# Tuning an antibody against a DNA repair methyltransferase

The target was methylated-DNA--[protein]-cysteine S-methyltransferase: MKIKIIKKTPFGQMAVIWFISCDSPRICRILLSKPEWDAEDQAFDIYPNLQVTSSEEIDGVATAIKSFLEGENVIFSLENVALEQCSSFQKSVLLAEYQIPRGSISTYQLIARHLGVEKGARAVGNALATNPFPIIIPCHRAIRSDGTIGGFQGGIGMKKALLKKEGIYFDQRGRILSPRFYYEKEICGNV

The starting antibody Fv, numbered sequentially along each chain, was: VH: QVQLQQWGAGLLKPSETLSLTCAVYGGSLDYSTLSWIRQPPGKGLEWIGEIFSYGITIYNPSLKSRVTMSVDTSKNQFSLKVSSVTAADTAVYFCARLDLLKLSDYVWGKGTTVTVSS VL: QSVLTQPPSASGTPGQRVSISCSGSSSNIGIYVVWWYQQLPGTAPKLLIFNDKKRPSGVPDRFSGSKSGTSASLAISGLRSEDEADYYCAAKDNSTRAWVFGTGTKVTVL

Here is the predicted structure of the unmutated complex.
């Protein structure tokens, strides 16, 4: 297992955990800094034998992550993202989340309905809470159906700040202001 | 090098069902967004619908009651049906594939001309 | 019926810069990324720009995209005879959940 450390982001350090498979770099995890627990320290606690190294492809992804955190409108290629390691359900949730563009937000309930999963809001929330690829898969763009923000791997402060850069605001009571709900009013084809 | 090959009946009578098929060569349907788009003679492009990589299909609201799209993963193919056709459905119909693993790989088929007679 | 409005035509001489506007609304371009397609005569459309300003591999850097508010623009610098084609913008629309295409612009090289 290998690690690329991204220093000097507006949200602290980020870490890209990756490996080589068939001469191709594969990202298996992205770690976000938390208050009092940097991404590098988290990485070495989980993976004690990480090699600090990069590749041209991983450097490109790291640059894209940094640009995104600085406020650029970035949509990530999934080429180097090891989604094949996720369960079938989590993969579907992550891909539906990936489709939510900057400036829009959805709810766990709306994503569950989009996927055809009745009463699936909790399962969707759990799948996003364990998203191995935050930022690349923008799990910060999903909230609770009551308009409250929900959790985020980088902390609620980071989630609010990311959403604010995308034009999404919350009031003093923690309720979303003037939402543009993605997957609302969607008309799905059966099968 | 991904290529799309499409086929289906090109001449229909009113009220018949349009049926088109698109085969993907040189690429997997996994991580693909699959689309159908049409272009009436001398006019612009109209999106018909898309199939997300996780199997859910979304249709143009103006066509939703008449349109069905499906995927056959064993043949690496996807298809379009438009029921109850009229002269307004006369167009060139394109299939298209967007690769989520490389977003620049958005490949279109060469088109199938469909004419609905009076 | 959402539509993205483009000028019906644009022209220039070889080497000039041509810009194509794409006017939408707060329900489409105002919140979603813009895609641009080139359609050469008698052919299928080809992706030219995605995510407002990114070029696919093989698209020359003389093609550039930009967006401001509810409008987008495609610029072609160093115009060449092979750029004579129809150009379409596209974006998702939040009110219909459909992709909407622009009305199309025929670029003529004089």
């Amino acid at each position: 297992m290998k690690i690329k450390i991204i220093k000097k982001t507006p949200f602290g350090q980020m870490a890209v955990i990756w490996f080589i498979s068939c001469d191709s770099p594969r990202i298996c995890r992205i770690l976000l800094s938390k208050p009092e627990w940097d991404a590098e320290d988290q990485a070495f606690d989980i993976y004690p034998n990480l090699q600090v190294t990069s590749s041209e492809e991983i450097d490109g992804v790291a640059t894209a992550i940094k640009s995104f955190l600085e406020g650029e409108n970035v949509i990530f290629s999934l080429e180097n993202v090891a989604l094949e390691q996720c369960s079938s359900f989590q993969k579907s949730v992550l891909l539906a989340e990936y489709q939510i563009p900057r400036g829009s937000i959805s709810t766990y309930q709306l994503i569950a309905r989009h996927l055809g999963v009745e009463k699936g809001a909790r399962a969707v929330g759990n799948a996003l809470a364990t998203n191995p690829f935050p930022i690349i898969i923008p799990c910060h763009r999903a909230i609770r159906s009551d308009g409250t923000i929900g959790g985020f791997q980088g902390g609620i402060g980071m989630k609010k700040a990311l959403l604010k850069k995308e034009g999404i605001y919350f009031d003093q009571r923690g309720r979303i202001l003037s939402p543009r709900f993605y997957y609302e009013k969607e008309i799905c084809g059966n099968v | 090098q991904v290529q799309l090959q499409q086929w289906g009946a090109g001449l229909l009578k009113p009220s018949e069902t349009l049926s088109l098929t698109c085969a993907v060569y040189g690429g997997s349907l996994d991580y693909s967004t699959l689309s159908w788009i049409r272009q009436p003679p001398g006019k612009g492009l109209e999106w018909i619908g898309e199939i997300f990589s996780y199997g859910i299909t979304i249709y143009n609201p103006s066509l939703k009651s008449r349109v069905t799209m499906s995927v056959d993963t064993s043949k690496n193919q996807f298809s379009l049906k438009v029921s109850s056709v009229t002269a307004a459905d006369t167009a060139v119909y394109f299939c298209a594939r967007l690769d989520l693993l490389k977003l620049s790989d958005y490949v279109w088929g060469k088109g199938t001309t469909v004419t609905v007679s009076s | 019926q959402s539509v993205l409005t483009q000028p019906p035509s644009a022209s220039g001489t070889p080497g000039q810069r041509v810009s194509i506007s794409c006017s939408g609304s707060s329900s489409n371009i105002g919140i979603y990324v813009v895609w641009w397609y080139q359609q050469l005569p008698g052919t299928a459309p080809k992706l030219l720009i995605f995510n407002d300003k990114k070029r696919p591999s093989g698209v020359p850097d003389r093609f550039s995209g930009s967006k401001s508010g509810t409008s987008a623009s495609l610029a072609i610098s160093g115009l060449r005879s092979e750029d004579e084609a129809d150009y379409y913008c596209a974006a998702k629309d939040n009110s219909t959940r459909a992709w909407v295409f622009g009305t199309g612009t025929k670029v003529t090289v004089l």

All structures and binding effects described here were computed rather than measured.

## 1. Heavy-chain Y31N

With heavy-chain Y31N, the antibody was predicted to bind far less strongly than the starting design. In CDR-H1, Tyr31 had rested against target Leu83, Lys91 and Leu95, all helical residues. The mutant could not be placed reliably, but a short, polar asparagine probably covered this largely greasy patch poorly.

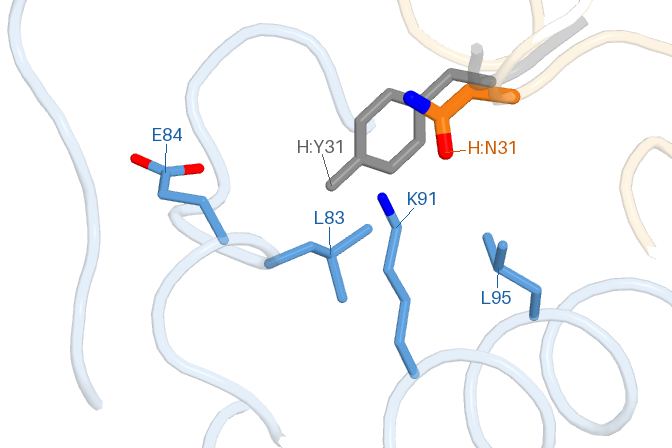
Heavy-chain Y31N, with the old side chain in gray, the new one in orange, and target Leu83, Glu84, Lys91 and Leu95 in blue. Here and below, any dashes link polar atoms that lie close in one sampled model; some don't hold up in repeat predictions, and the text doesn't count them.

## 2. Light-chain K92L

Once light-chain K92L was introduced, expected binding fell far below that of the running best, still the starting design. Lys92 in CDR-L3 had only grazed target Tyr182, and the mutant gave no dependable structure. So faint a contact did not explain so large a loss.

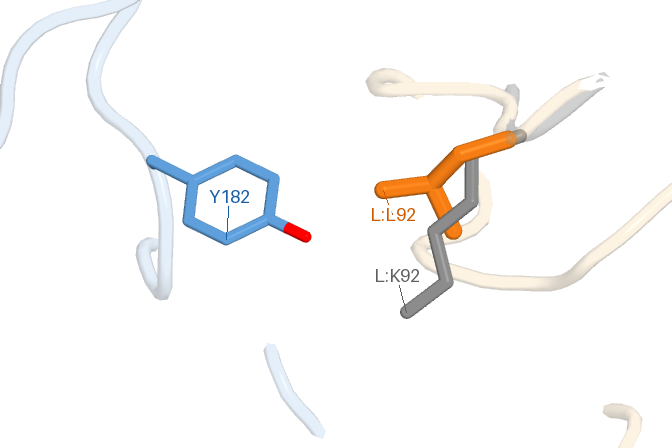
Light-chain K92L beside target Tyr182, overlaid on the earlier design's pose.

## 3. Heavy-chain I56L

As for heavy-chain I56L, the predicted grip was much looser. Ile56 in CDR-H2 had sat against target His114, Leu115 and Cys188. Leucine is the same size but branches farther from the backbone, so shape was a likelier problem than greasiness, though the mutant's placement was uncertain.

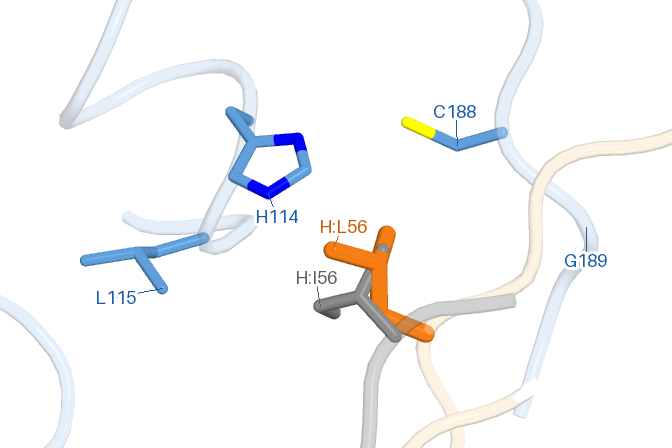
Heavy-chain I56L superimposed on the earlier pose, with target His114, Leu115, Cys188 and Gly189.

## 4. Light-chain R97N

Against the running best, light-chain R97N came out far worse in the prediction. Arg97 in CDR-L3 had hydrogen-bonded to the backbone of target Phe181 and Glu184 while leaning on target Tyr182. No trustworthy complex emerged for the mutant. Asparagine can also donate hydrogen bonds, but it may have been too small to engage this loop.

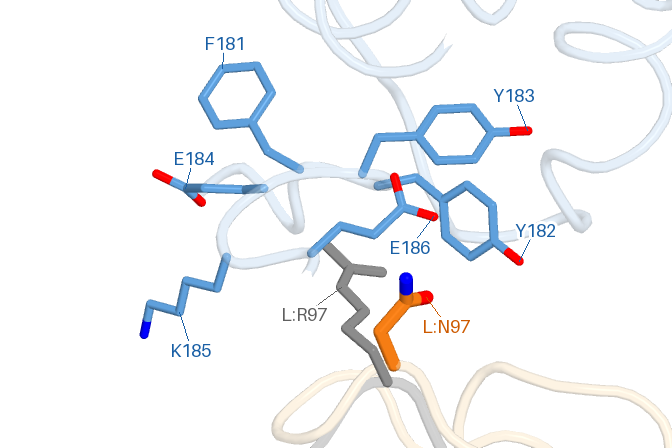
Light-chain R97N overlaid on the earlier pose, along target Phe181 through Glu186.

## 5. Heavy-chain L101W

When heavy-chain L101W was evaluated, modelled binding was far weaker. Leu101 in CDR-H3 had nestled against target Leu78 and Glu79, its backbone hydrogen-bonding to target Ser77 and Glu79. Backbone pairing needs a close approach, which a bulky tryptophan may have blocked, although the mutant's geometry remained unresolved.

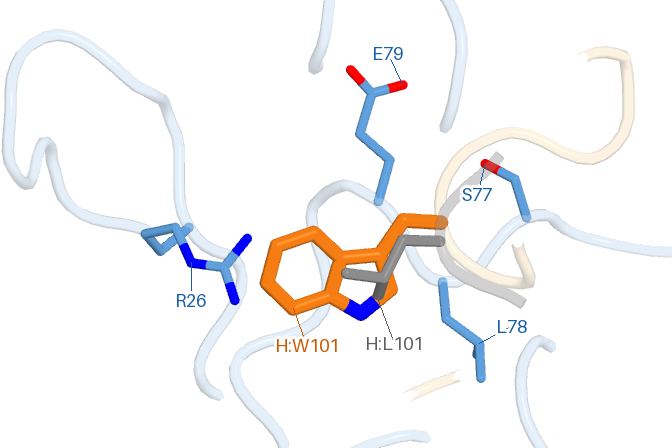
Heavy-chain L101W with target Arg26, Ser77, Leu78 and Glu79.

## 6. Heavy-chain L103A

With heavy-chain L103A, the antibody was predicted to bind much less strongly, leaving the starting design as the running best. Leu103 in CDR-H3 had made a hydrophobic contact with target Ile75. The mutant had no convincing fit, and alanine's lone methyl group probably fell short of that partner.

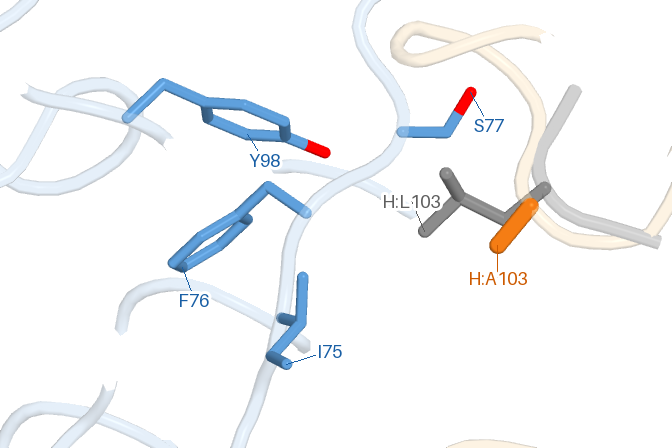
Heavy-chain L103A laid over the earlier pose, near target Ile75, Phe76, Ser77 and Tyr98.

## 7. Heavy-chain I56G

Once heavy-chain I56G was made, expected binding rose sharply, and this mutant became the running best. Where isoleucine had pressed on target His114, Leu115 and Cys188, glycine only brushed His114, and the antibody shifted.

Heavy-chain Ile58 left target Glu186 for Tyr182 and Tyr183, and light-chain Arg97 gained contact with target Arg180. Heavy-chain Thr57 lost its backbone hydrogen bond to target Gly189, and heavy-chain Lys64 parted from target Ile187. Removing the side chain, or freeing the backbone, apparently let neighboring residues find better partners.

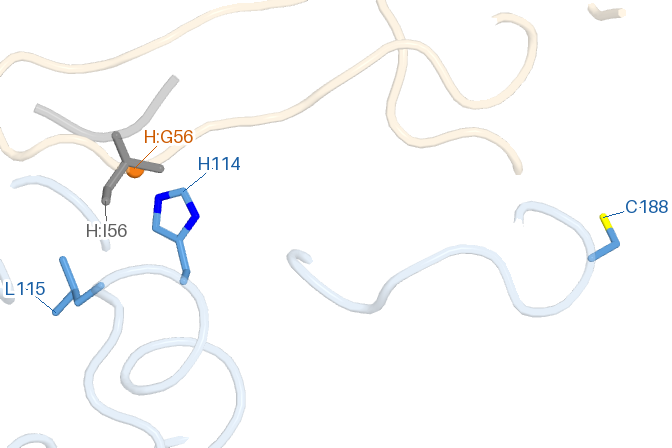
Heavy-chain I56G with target His114, Leu115 and Cys188.

## 8. Heavy-chain G56T

For heavy-chain G56T, predicted binding was much looser than for the new running best. Gly56 had scarcely met target His114, so there was little direct contact to lose. The mutant could not be positioned with confidence, but threonine branches near the backbone as isoleucine does, and may have brought back crowding or stiffness. Glycine stayed.

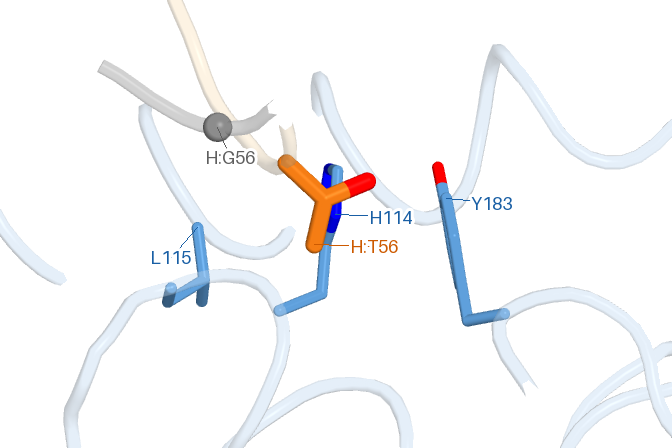
Heavy-chain G56T superimposed on the earlier pose, beside target His114, Leu115 and Tyr183.

## 9. Light-chain R97K

Compared with the running best, light-chain R97K was computed to bind better, and it was carried forward with heavy-chain Gly56. Arg97 had contacted target Arg180 and Tyr182 and hydrogen-bonded to the backbone of target Arg180 and Phe181, which put its positive charge close to that of Arg180.

Lysine kept the Phe181 bond and formed a salt bridge with target Glu184, while light-chain Asn94 settled against target Arg180. Trading repulsion for attraction plausibly supplied the gain.

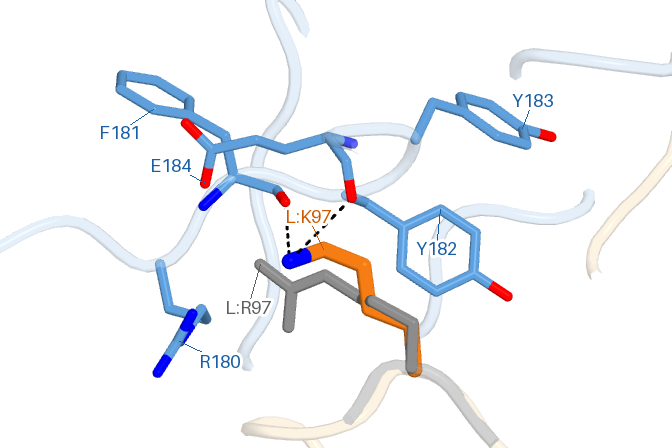
Light-chain R97K alongside target Arg180 through Glu184.

## 10. Light-chain Y32N

On evaluation, light-chain Y32N was predicted to bind about as strongly as the running best, and it was not kept. Tyr32 in CDR-L1 had lain against target Pro101 and hydrogen-bonded to target Ser104, whereas asparagine only skimmed target Asn73, Pro101 and Arg102.

Light-chain Ile31 gained a backbone hydrogen bond to target Asn73 and contact with target Arg102, and light-chain Asn51 bonded to the backbone of target Ile75. Meanwhile, heavy-chain Asp30 lost its salt bridge with target Lys91, and light-chain Asn94 left target Arg180. The gains and losses seemed to cancel.

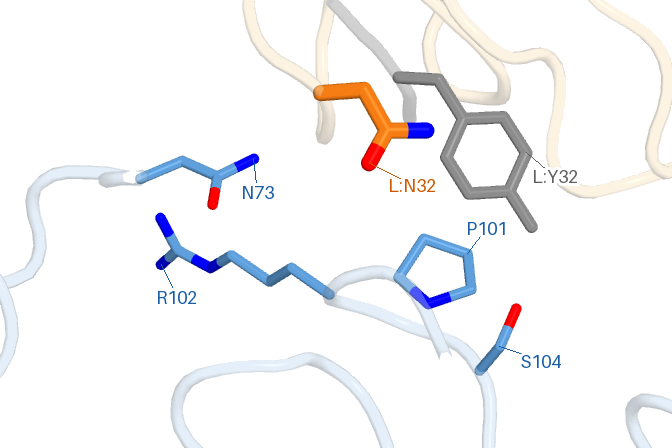
Light-chain Y32N with target Asn73, Pro101, Arg102 and Ser104.

## 11. Heavy-chain L103Q

Given heavy-chain L103Q, the antibody was expected to bind far less strongly. Leu103 had been lying against target Ile75 and Ser77. Glutamine instead hydrogen-bonded to target Tyr98, and the salt bridge from heavy-chain Asp30 to target Lys91 disappeared. The previous mutant had lost that bridge at no net cost, so the missing hydrophobic contact was the likelier cause, as with alanine here.

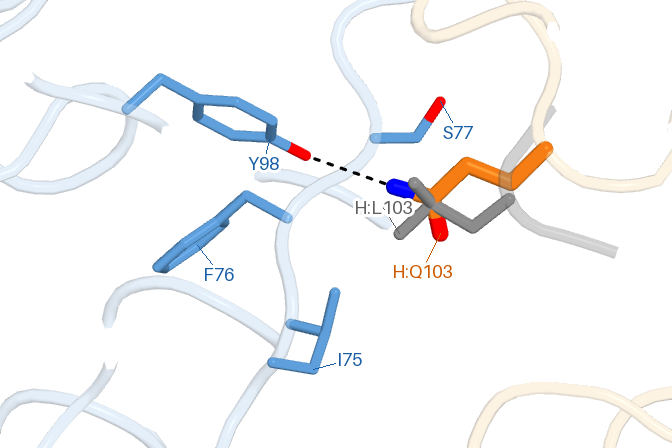
Heavy-chain L103Q among target Ile75, Phe76, Ser77 and Tyr98.

## 12. Heavy-chain Y54G

After the heavy-chain Y54G substitution, expected binding dropped steeply. Tyr54 in CDR-H2 had fitted against target Ser92, Leu95, Ala96, His114 and Leu115, with a hydrogen bond to His114. No reliable arrangement was found for the mutant. Glycine had helped two positions away, but here it presumably removed an anchor on the target's helices.

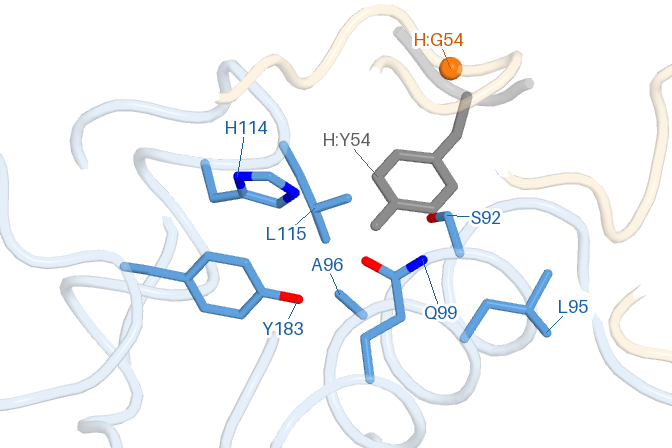
Heavy-chain Y54G with target residues including Ser92, Leu95, Ala96, His114 and Leu115.

## 13. Light-chain K92V

In the case of light-chain K92V, the modelled hold was far looser. In the running best, Lys92 hydrogen-bonded to target Tyr182, which valine's side chain cannot do, and the mutant's binding mode was unclear. With the earlier leucine result, this suggested a need for a long, polar or charged residue. The bond alone was an incomplete explanation, since leucine had fared badly before it appeared.

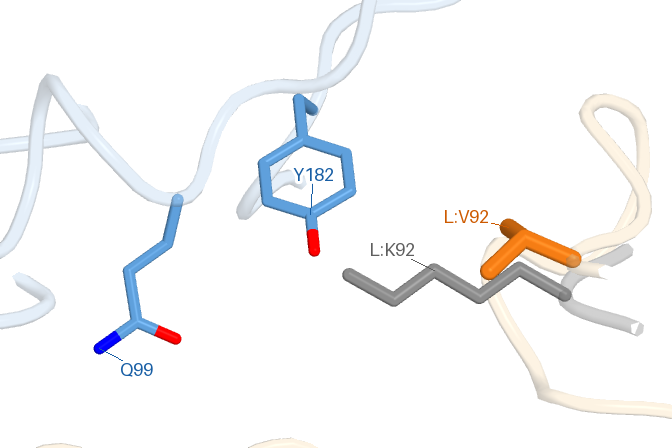
Light-chain K92V near target Gln99 and Tyr182.

## 14. Heavy-chain I58V

Set against the running best, heavy-chain I58V was predicted to be far worse. Ile58 in CDR-H2 had spanned target Tyr182 and Tyr183, but valine reached only Tyr183, and heavy-chain Tyr31 lost touch with target Leu95. Trimming a single carbon apparently loosened the fit both locally and farther across the interface.

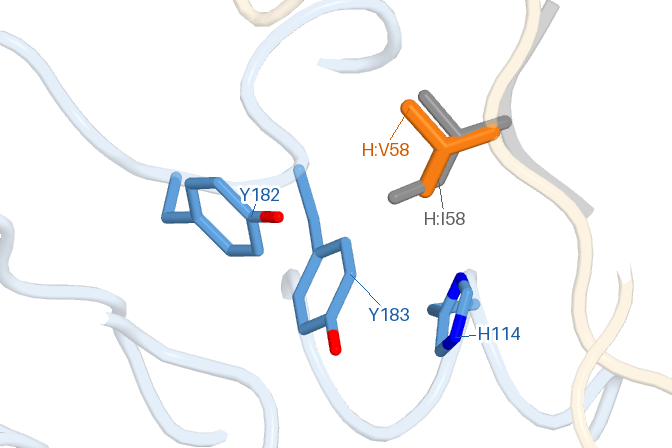
Heavy-chain I58V with target His114, Tyr182 and Tyr183.

## 15. Light-chain K97H

When light-chain K97H was assessed, it was predicted to bind more strongly, and it became the running best. Histidine gave up lysine's hydrogen bond to target Phe181 and salt bridge with target Glu184, and lay against target Arg180 and Tyr182 instead. The backbone of light-chain Ser95 gained a hydrogen bond to target Arg180, while light-chain Asn94 lost its contact there. A flat, mostly neutral ring probably suited these neighbors, offering more surface than asparagine without arginine's repulsion.

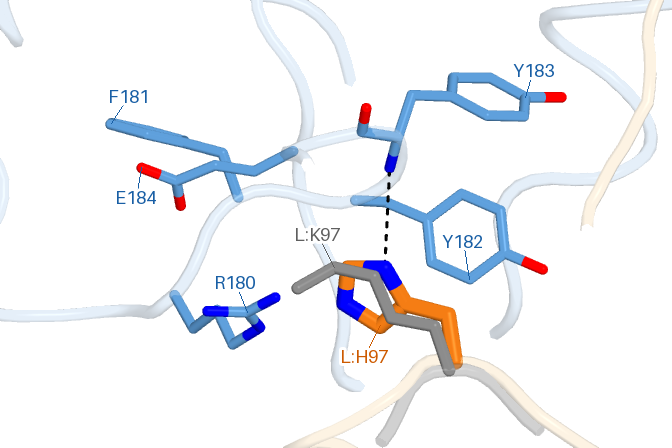
Light-chain K97H beside target Arg180 through Glu184.

## The resulting design

The best design overall combined heavy-chain I56G with light-chain R97H, reached by way of lysine, and was predicted to bind far better than the start, with a confidently modelled interface.

Its sequence was: VH: QVQLQQWGAGLLKPSETLSLTCAVYGGSLDYSTLSWIRQPPGKGLEWIGEIFSYGGTIYNPSLKSRVTMSVDTSKNQFSLKVSSVTAADTAVYFCARLDLLKLSDYVWGKGTTVTVSS VL: QSVLTQPPSASGTPGQRVSISCSGSSSNIGIYVVWWYQQLPGTAPKLLIFNDKKRPSGVPDRFSGSKSGTSASLAISGLRSEDEADYYCAAKDNSTHAWVFGTGTKVTVL

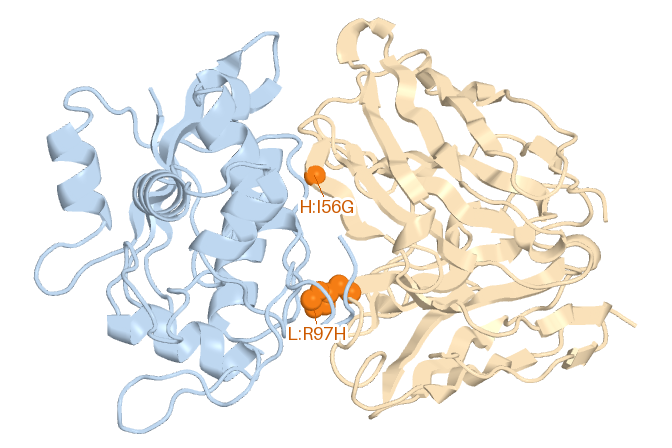
The whole final complex, with the target in pale blue, the antibody in pale orange, and the substitutions heavy-chain I56G and light-chain R97H as orange spheres.

## What this target wants from a binder

On the target's helices, the predictions favored large aromatic side chains: heavy-chain Tyr31 against target Leu83, Lys91 and Leu95, and heavy-chain Tyr54 between target Leu95 and His114. Along the target loop from Ile75 to Glu79, they favored backbone pairing through heavy-chain Leu100 and Leu101, with hydrophobic heavy-chain Leu103 covering target Ile75.

Around target Arg180, Tyr182 and Tyr183, the preferred set was heavy-chain Ile58 for its reach, heavy-chain Gly56 to let it settle, light-chain Lys92 as a long polar partner, and light-chain His97 as a compact ring. Light-chain position 32 was more forgiving, accepting asparagine for tyrosine.

In the heavy chain, the predictions argued against shrinking positions 31, 54, 58 or 103, making 103 polar, enlarging 101, or putting a branched side chain at 56. In the light chain, they disfavored aliphatic residues at 92 and asparagine at 97, where arginine's charge near target Arg180 also appeared worth avoiding.